Reading a nanobody interface with a plasmid stabilization protein

A tyrosine sits on a strand of this target, in a site it shares with phenylalanines, a tryptophan and several charged residues. The target is a plasmid stabilization protein from the Chryseobacterium group, or possibly one domain of it, and the binder is a nanobody. Every structure and binding effect here is computed, not measured.

Target sequence: MKIEVTERFRDKVKRQMQYIALDKPLAAKKLNQLIFRKIKNISNYPKINRKSIFFEDENIRDLIVKGYLIVYEILSDEDKIVVFGFYKWEEKL

Starting nanobody: QVQLVESGGGLVQAGGSLRLSCAASGATSGIIAMTWFRQAPGKEREFVAAVNRSGSKTTYLPSVKGRFTISRDNAKNTVYLQMSSLKPEDTAVYYCGGIQTSATNRHDLYDYWGQGTQVTVSS

This is the structural model for those sequences.
């Protein structure tokens, strides 16, 4: 199953990593790598993550990585997943 | 364009309660979720609670779960945060947020924020 990442998602992640890197450049690099590794792994079990809080749709899921919420849609008819939402949920992580 | 206006903040003693309101106005079609965040002096903005369009799904910051309740009145385009058992650690500016899809692409998300309302919890 192909994974597509929207431009807005990429921009939001980049801006957040740049912000973290002002004080902790190595932590920002590791977090960026972790986020995209977790995204790549979605195709193995697309429905393992919980249904999105934002949508009334079972095919939209929320992946949590280190206090970040990553929103994606499973498009089974097109054999692809679209990753499109990025939100900071928990500062304590 | 969407405007979010918070109200209901104030000074309260520890153990007390407050109810925050957030009224949404303007081009509110396409708003899929309403949120509350807070920011204490010298700290980064922190997620508190979210509710989806229908009010059927909620999520909370673990430290406020069981003390805070988010709810929504779709007829008034208003979201509420009922806060009880307040602690000095809850002292912050509370911001209402809205998440909106574009009319042409639901993968295109926009965030809106209010001006914030101060909550101060004294010991």
């Amino acid at each position: 199953m192909k994974i597509e990442v929207t431009e807005r998602f990429r921009d939001k992640v980049k801006r957040q990593m740049q912000y973290i890197a002002l004080d902790k450049p190595l932590a920002a690099k590791k977090l960026n790598q972790l986020i995209f590794r977790k995204i790549k792994n979605i195709s193995n079990y697309p429905k393992i993550n919980r249904k999105s809080i934002f949508f009334e749709d079972e095919n939209i899921r929320d992946l949590i990585v280190k206090g970040y919420l990553i929103v994606y849609e499973i498009l089974s008819d097109e054999d692809k997943i679209v990753v499109f939402g990025f939100y900071k949920w928990e500062e304590k992580l | 364009q969407v405007q979010l206006v918070e109200s209901g903040g104030g000074l309260v003693q520890a153990g007390g309660s407050l109810r925050l309101s957030c009224a949404a106005s303007g081009a509110t079609s396409g708003i899929i979720a309403m949120t509350w965040f807070r920011q204490a002096p010298g700290k980064e903005r922190e997620f508190v609670a979210a509710v989806n369009r229908s009010g059927s799904k909620t999520t909370y910051l673990p430290s406020v779960k069981g003390r805070f309740t988010i709810s929504r009145d779709n007829a008034k385009n208003t979201v509420y945060l009922q806060m009880s058992s307040l602690k000095p650690e809850d002292t912050a500016v509370y911001y209402c947020g809205g998440i909106q899809t574009s009319a042409t692409n639901r993968h295109d998300l926009y965030d809106y924020w209010g001006q914030g309302t101060q909550v101060t919890v004294s010991s």

Numbering runs sequentially along each chain, without an antibody scheme. Swaps are always in the binder, and each variant is built on, and compared with, the best design so far.

In the binder's CDR3, Thr101 rests against the target's Phe55, and Asp108 grazes its Arg8. Does T101F + D108W compromise binding?

Result: Yes, predicted binding is severely compromised. No reliable complex emerges. Two bulky rings may be too much for these positions, though either could be responsible.

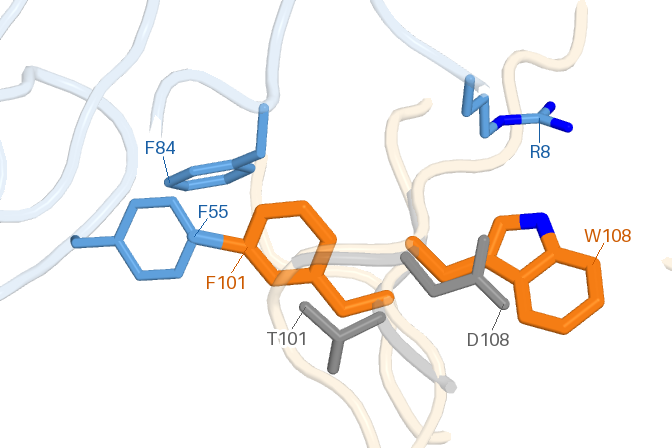
T101F + D108W near target Arg8, Phe55 and Phe84, with old side chains gray, new ones orange and target residues blue. Throughout, dashed lines are the polar contacts of just the one model drawn; the description keeps to bonds found in a majority of the models.

Ile32 in CDR1 touches the target's Phe54 and Phe55, while Asp111 in CDR3 forms a salt bridge with its Lys12 and contacts its Tyr87. How does I32F + D111L affect recognition?

Result: Modelled recognition suffers badly, and the binder's placement is uncertain. Leucine cannot form the salt bridge, and phenylalanine may crowd the target's rings.

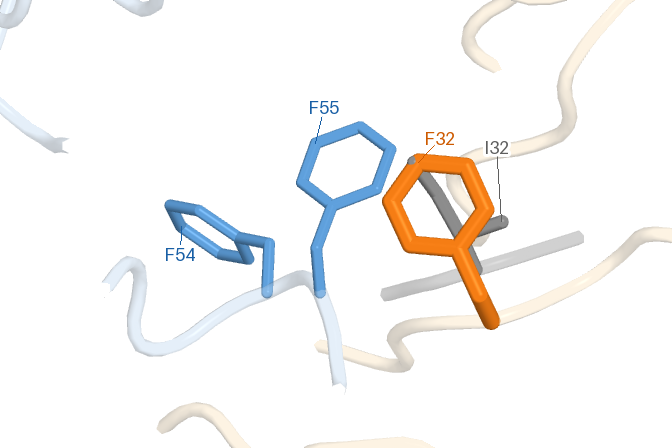
I32F beside target Phe54 and Phe55.

In CDR3, His107 hydrogen-bonds to the target's Glu73 and touches Val82 and Phe84; the binder's Leu109 lies against target Phe84 and Tyr87. Tighter or looser after H107L + L109E?

Result: Much looser, by prediction, with no dependable pose. Losing a hydrogen bond while pushing a charge toward aromatic rings is a plausible explanation.

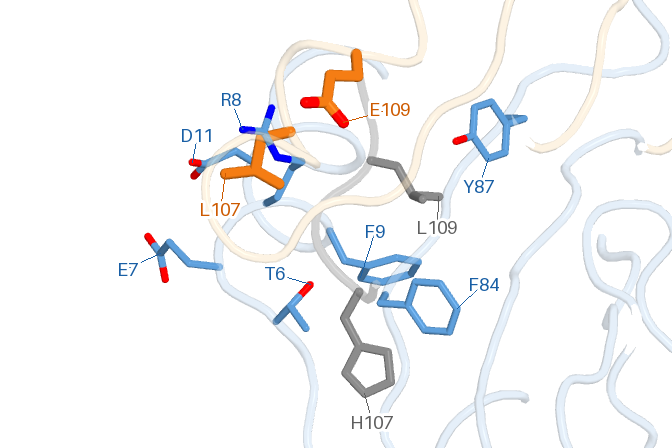
H107L + L109E laid onto the earlier design's pose, near target Thr6, Arg8, Phe84 and Tyr87.

Ala33 in CDR1 meets the target's Phe54, and Ser54 in CDR2 hydrogen-bonds to its Glu56. What's the verdict on A33T + S54H?

Result: Strongly unfavourable for computed binding. No convincing arrangement is found. Both swaps enlarge small side chains, so space may be limited.

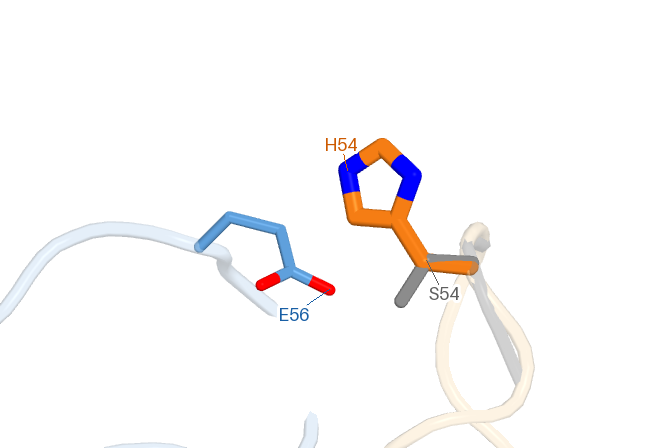
S54H laid onto the earlier design's pose, beside target Glu56.

The binder's Thr101 contacts target Phe55, and its Leu109 contacts target Phe84 and Tyr87. Can T101D + L109F be regarded as beneficial?

Result: No, it is predicted to be highly detrimental, leaving the pose unresolved. Aspartate may be poorly suited to lying against a phenylalanine, which could mask any benefit from the new ring.

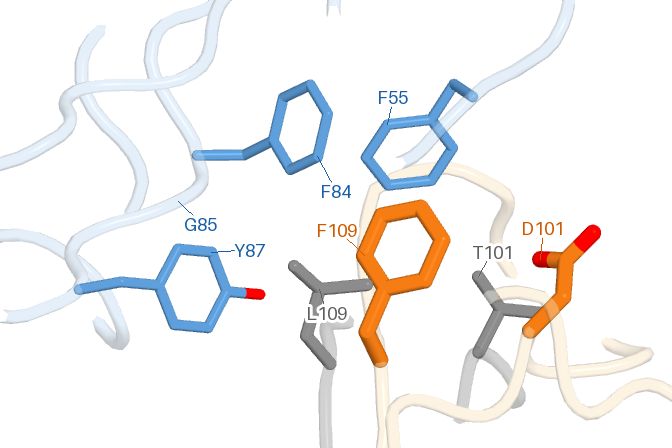
T101D + L109F among target Phe55, Phe84, Gly85 and Tyr87.

The same binder residues, Thr101 and Leu109, face the target's Phe55, Phe84 and Tyr87. Is the nanobody a worse binder after T101V + L109W?

Result: No, it is predicted to bind better, and both swaps are carried forward. Val101 keeps the contact with target Phe55, while Trp109 reaches target Lys12, Phe54, Phe55, Val71, Phe84, Gly85 and Tyr87. The binder's Thr35 and Phe37 now meet that tyrosine too, Thr35 with a hydrogen bond, although its Phe47 loses a backbone bond to target Trp89. The broad indole probably fills this hydrophobic patch better than leucine, but valine may contribute.

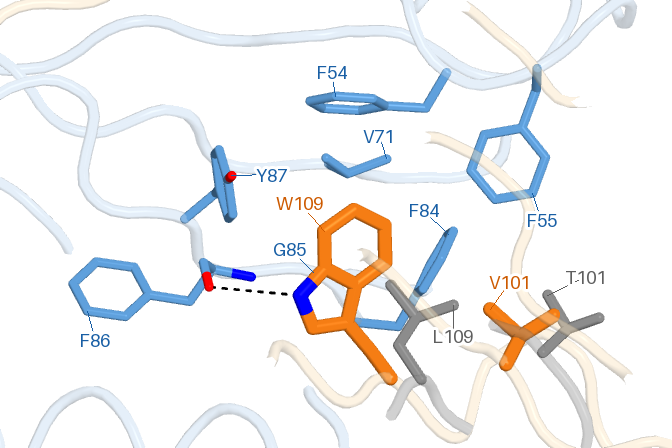
T101V + L109W among target Phe54, Phe55, Val71, Phe84 and Tyr87.

Thr35 in CDR1 now hydrogen-bonds to the target's Tyr87, and Ile99 in CDR3 touches that tyrosine and target Phe54. Does T35L + I99W compromise binding?

Result: Yes, modelled binding weakens. Leu35 gives up the hydrogen bond and only brushes target Trp89. Trp99 spreads across target Phe54, Leu69, Tyr87 and Trp89, but the binder's Trp109 loses Phe54 and Tyr87. The two tryptophans may be competing for one surface.

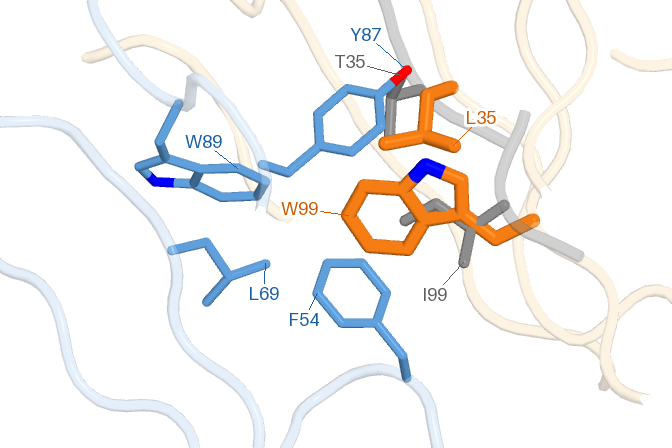
T35L + I99W near target Phe54, Leu69, Tyr87 and Trp89.

Ser56 in CDR2 hydrogen-bonds to the target's Glu56, and the binder's Ile99 lies against target Phe54 and Tyr87. What does S56D + I99S do to recognition?

Result: Predicted recognition falls sharply, with no trustworthy complex. Aspartate would likely repel the glutamate, and serine offers the rings little hydrophobic surface.

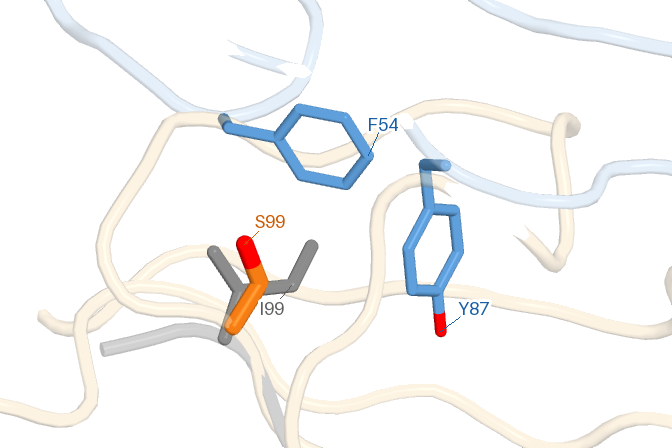
I99S laid onto the earlier design's pose, near target Phe54 and Tyr87.

The binder's Ile32 touches target Phe54 and Phe55, and its His107 bonds to target Glu73 beside Val82 and Phe84. Tighter or looser after I32V + H107Y?

Result: Looser, as computed. Tyr107 preserves the histidine's contacts and adds target Thr6, but Val32 no longer reaches Phe54. Thinner hydrophobic coverage could be the cost, or tyrosine may fit less comfortably.

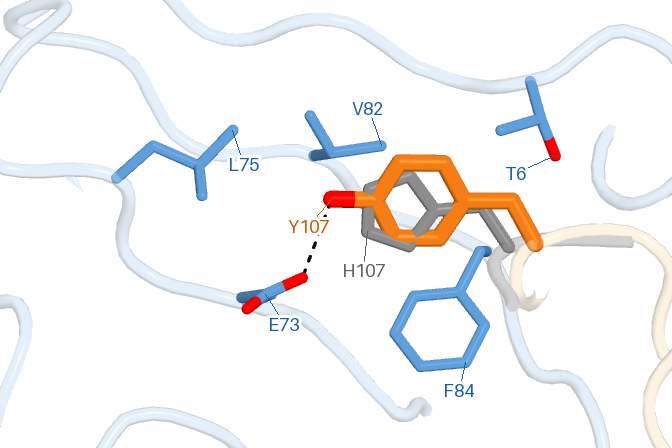
H107Y near target Thr6, Glu73, Val82 and Phe84.

Tyr110 in CDR3 leans on the target's Arg8 and hydrogen-bonds to it; the binder's Asp111 pairs with target Lys12 and touches Tyr87. What's the verdict on Y110E + D111G?

Result: Very unfavourable, with far weaker predicted binding. Glu110 forms salt bridges with Arg8 and Lys12, yet Gly111 scarcely reaches Tyr87, and the binder's Trp109 loses that ring. New charge pairs apparently cannot make up for this, and glycine may loosen the loop.

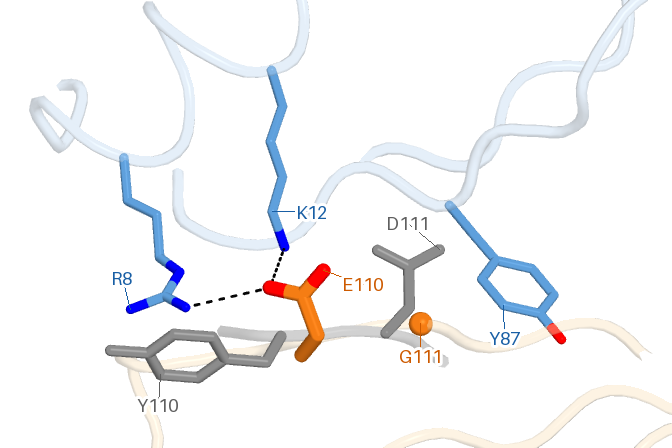
Y110E + D111G near target Arg8, Lys12 and Tyr87.

Arg53 in CDR2 has no lasting contact with the target, while the binder's Tyr110 rests on and bonds to target Arg8. Is R53K + Y110R beneficial for engaging the target?

Result: Yes, it is predicted to help, and this becomes the best design so far. Lys53 makes no steady contact either. Arg110 lies against Arg8 despite their like charges, and the binder's Lys57 gains a hydrogen bond to the backbone of target Phe55. Arginines can stack their flat ends, but these contacts do not clearly explain the gain or say which swap supplies it.

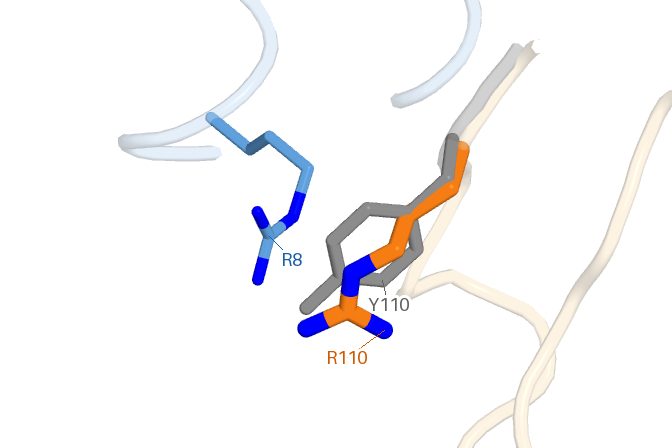
Y110R beside target Arg8.

The binder's Asp108 now forms a salt bridge with target Arg8, and its Trp109 covers the patch from target Phe54 to Tyr87. Is binding worse after D108L + W109E?

Result: Yes, it is expected to be far worse. Leu108 makes no stable contact, and Glu109 pairs with target Arg8 and Lys12, abandoning the aromatic patch. The binder's Thr35 and Phe37 also lose Tyr87. Salt bridges seem a poor substitute for that coverage.

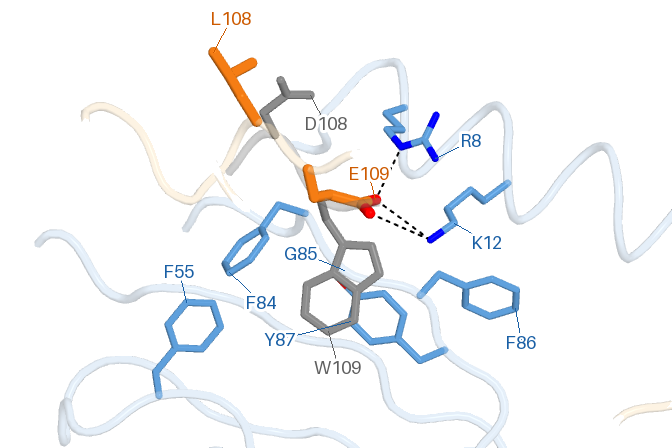
D108L + W109E near target Arg8, Lys12, Phe55, Phe84 and Tyr87.

The binder's Ser54 hydrogen-bonds to target Glu56, and Gly97, at the base of CDR3, just reaches target Tyr87. Does S54G + G97V compromise binding?

Result: Yes, heavily, in the prediction. Gly54 loses the hydrogen bond. Val97 presses against Tyr87, but the binder's framework Trp113 loses that contact, suggesting that the added bulk displaces a neighbour.

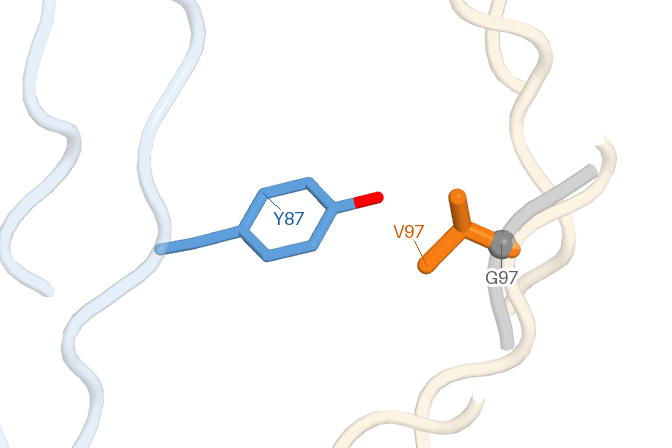
G97V beside target Tyr87.

The binder's Arg110 lies along target Arg8, and its Asp111 meets target Lys12 and Tyr87. How is recognition affected by R110K + D111E?

Result: Computed recognition suffers. Glu111 keeps both partners, but Lys110 hardly touches Arg8, and the binder's Ser56 loses its bond to target Glu56. Both charges are conserved, so shape and length probably matter.

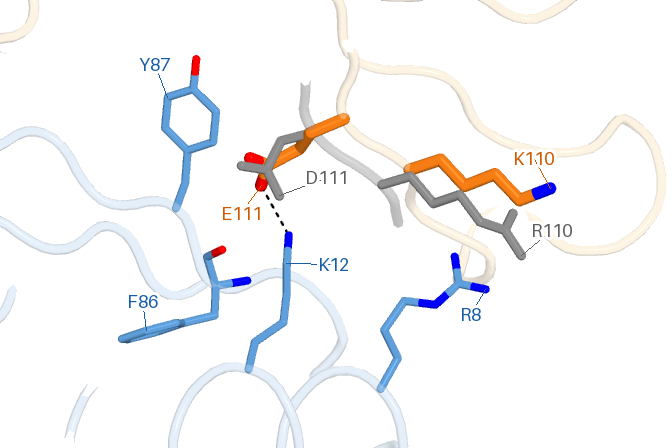
R110K + D111E near target Arg8, Lys12 and Tyr87.

The binder's Ser56 bonds to target Glu56, and its Arg110 sits against target Arg8. Tighter or looser after S56T + R110L?

Result: Predicted binding is much looser. Thr56 retains the hydrogen bond and Leu110 still touches Arg8, so the contacts leave this drop unexplained.

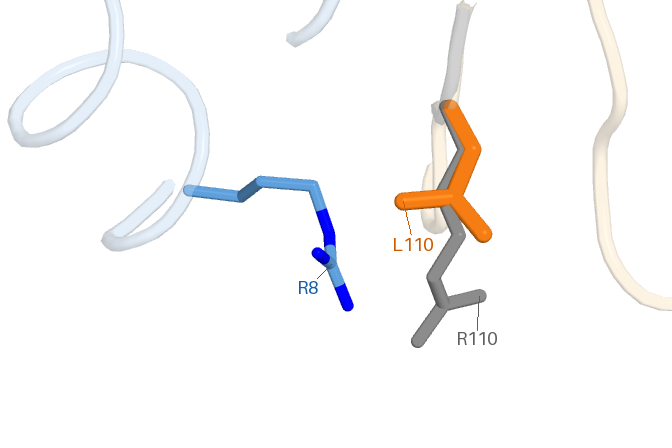
R110L beside target Arg8.

Arg106 in CDR3 forms salt bridges with the target's Asp57 and Glu73 and touches Ile60; the binder's His107 also bonds to Glu73, beside target Val82 and Phe84. What's the verdict on R106F + H107I?

Result: Decidedly unfavourable for modelled binding. Phe106 contacts target Phe55, Ile60, Glu73 and Phe84, while Ile107 merely skims target Thr6 and Arg8. The binder's Trp109 also loses Tyr87. Stripping the acidic residues of their polar partners is a likely cost.

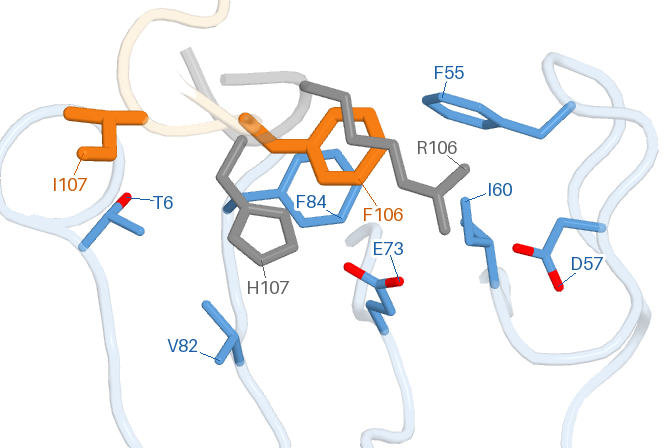
R106F + H107I near target Phe55, Asp57, Ile60, Glu73 and Phe84.

The binder's Thr35 hydrogen-bonds to target Tyr87, and its Asp108 pairs with target Arg8. Can T35V + D108G be considered beneficial?

Result: No, it is predicted to be very detrimental. Val35 only grazes target Phe54 and Tyr87, and Gly108 has no steady contact. Valine resembles threonine in shape but lacks its hydroxyl, so the lost hydrogen bond and salt bridge are both suspects.

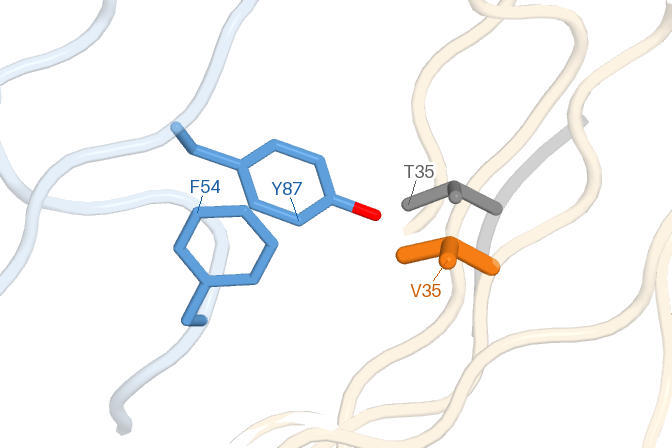
T35V near target Phe54 and Tyr87.

The best design overall carries R53K + T101V + L109W + Y110R. It is predicted to bind far better than the starting nanobody, with moderate confidence in the modelled interface.

Final sequence: QVQLVESGGGLVQAGGSLRLSCAASGATSGIIAMTWFRQAPGKEREFVAAVNKSGSKTTYLPSVKGRFTISRDNAKNTVYLQMSSLKPEDTAVYYCGGIQVSATNRHDWRDYWGQGTQVTVSS

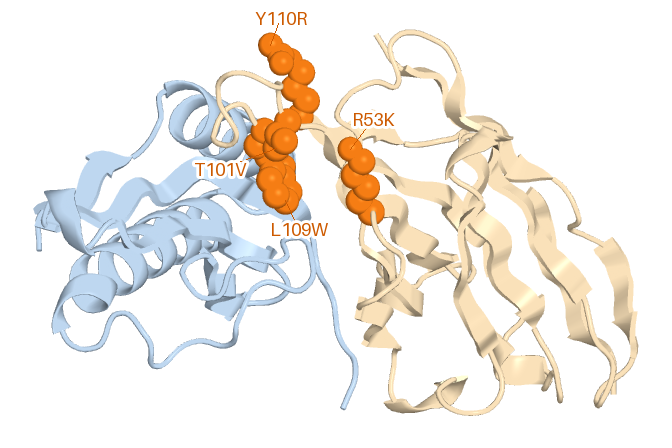
The final complex, with the target pale blue, the binder pale orange and side chains that differ from the start as orange spheres.

What, then, does this target want? Since the swaps come in pairs, single-position preferences remain inferences. The predictions favour covering the target's Phe54, Phe55, Phe84 and Tyr87 with tryptophan at binder position 109, supported by isoleucines at 32 and 99, with small residues at 33, 97 and 101. Around Tyr87 they also favour the binder's Thr35 hydroxyl, while framework Phe37 and Phe47 cover target Trp89.

At the polar rim, they favour binder Ser54 and Ser56 for target Glu56, Arg106 and His107 for the Asp57 and Glu73 patch, and Asp108 and Asp111 for Arg8 and Lys12. Arginine fares best at binder position 110, for uncertain reasons. They disfavour crowding the tryptophan, placing acids against the aromatic patch, and trading established hydrogen bonds or salt bridges for hydrophobic bulk or glycine.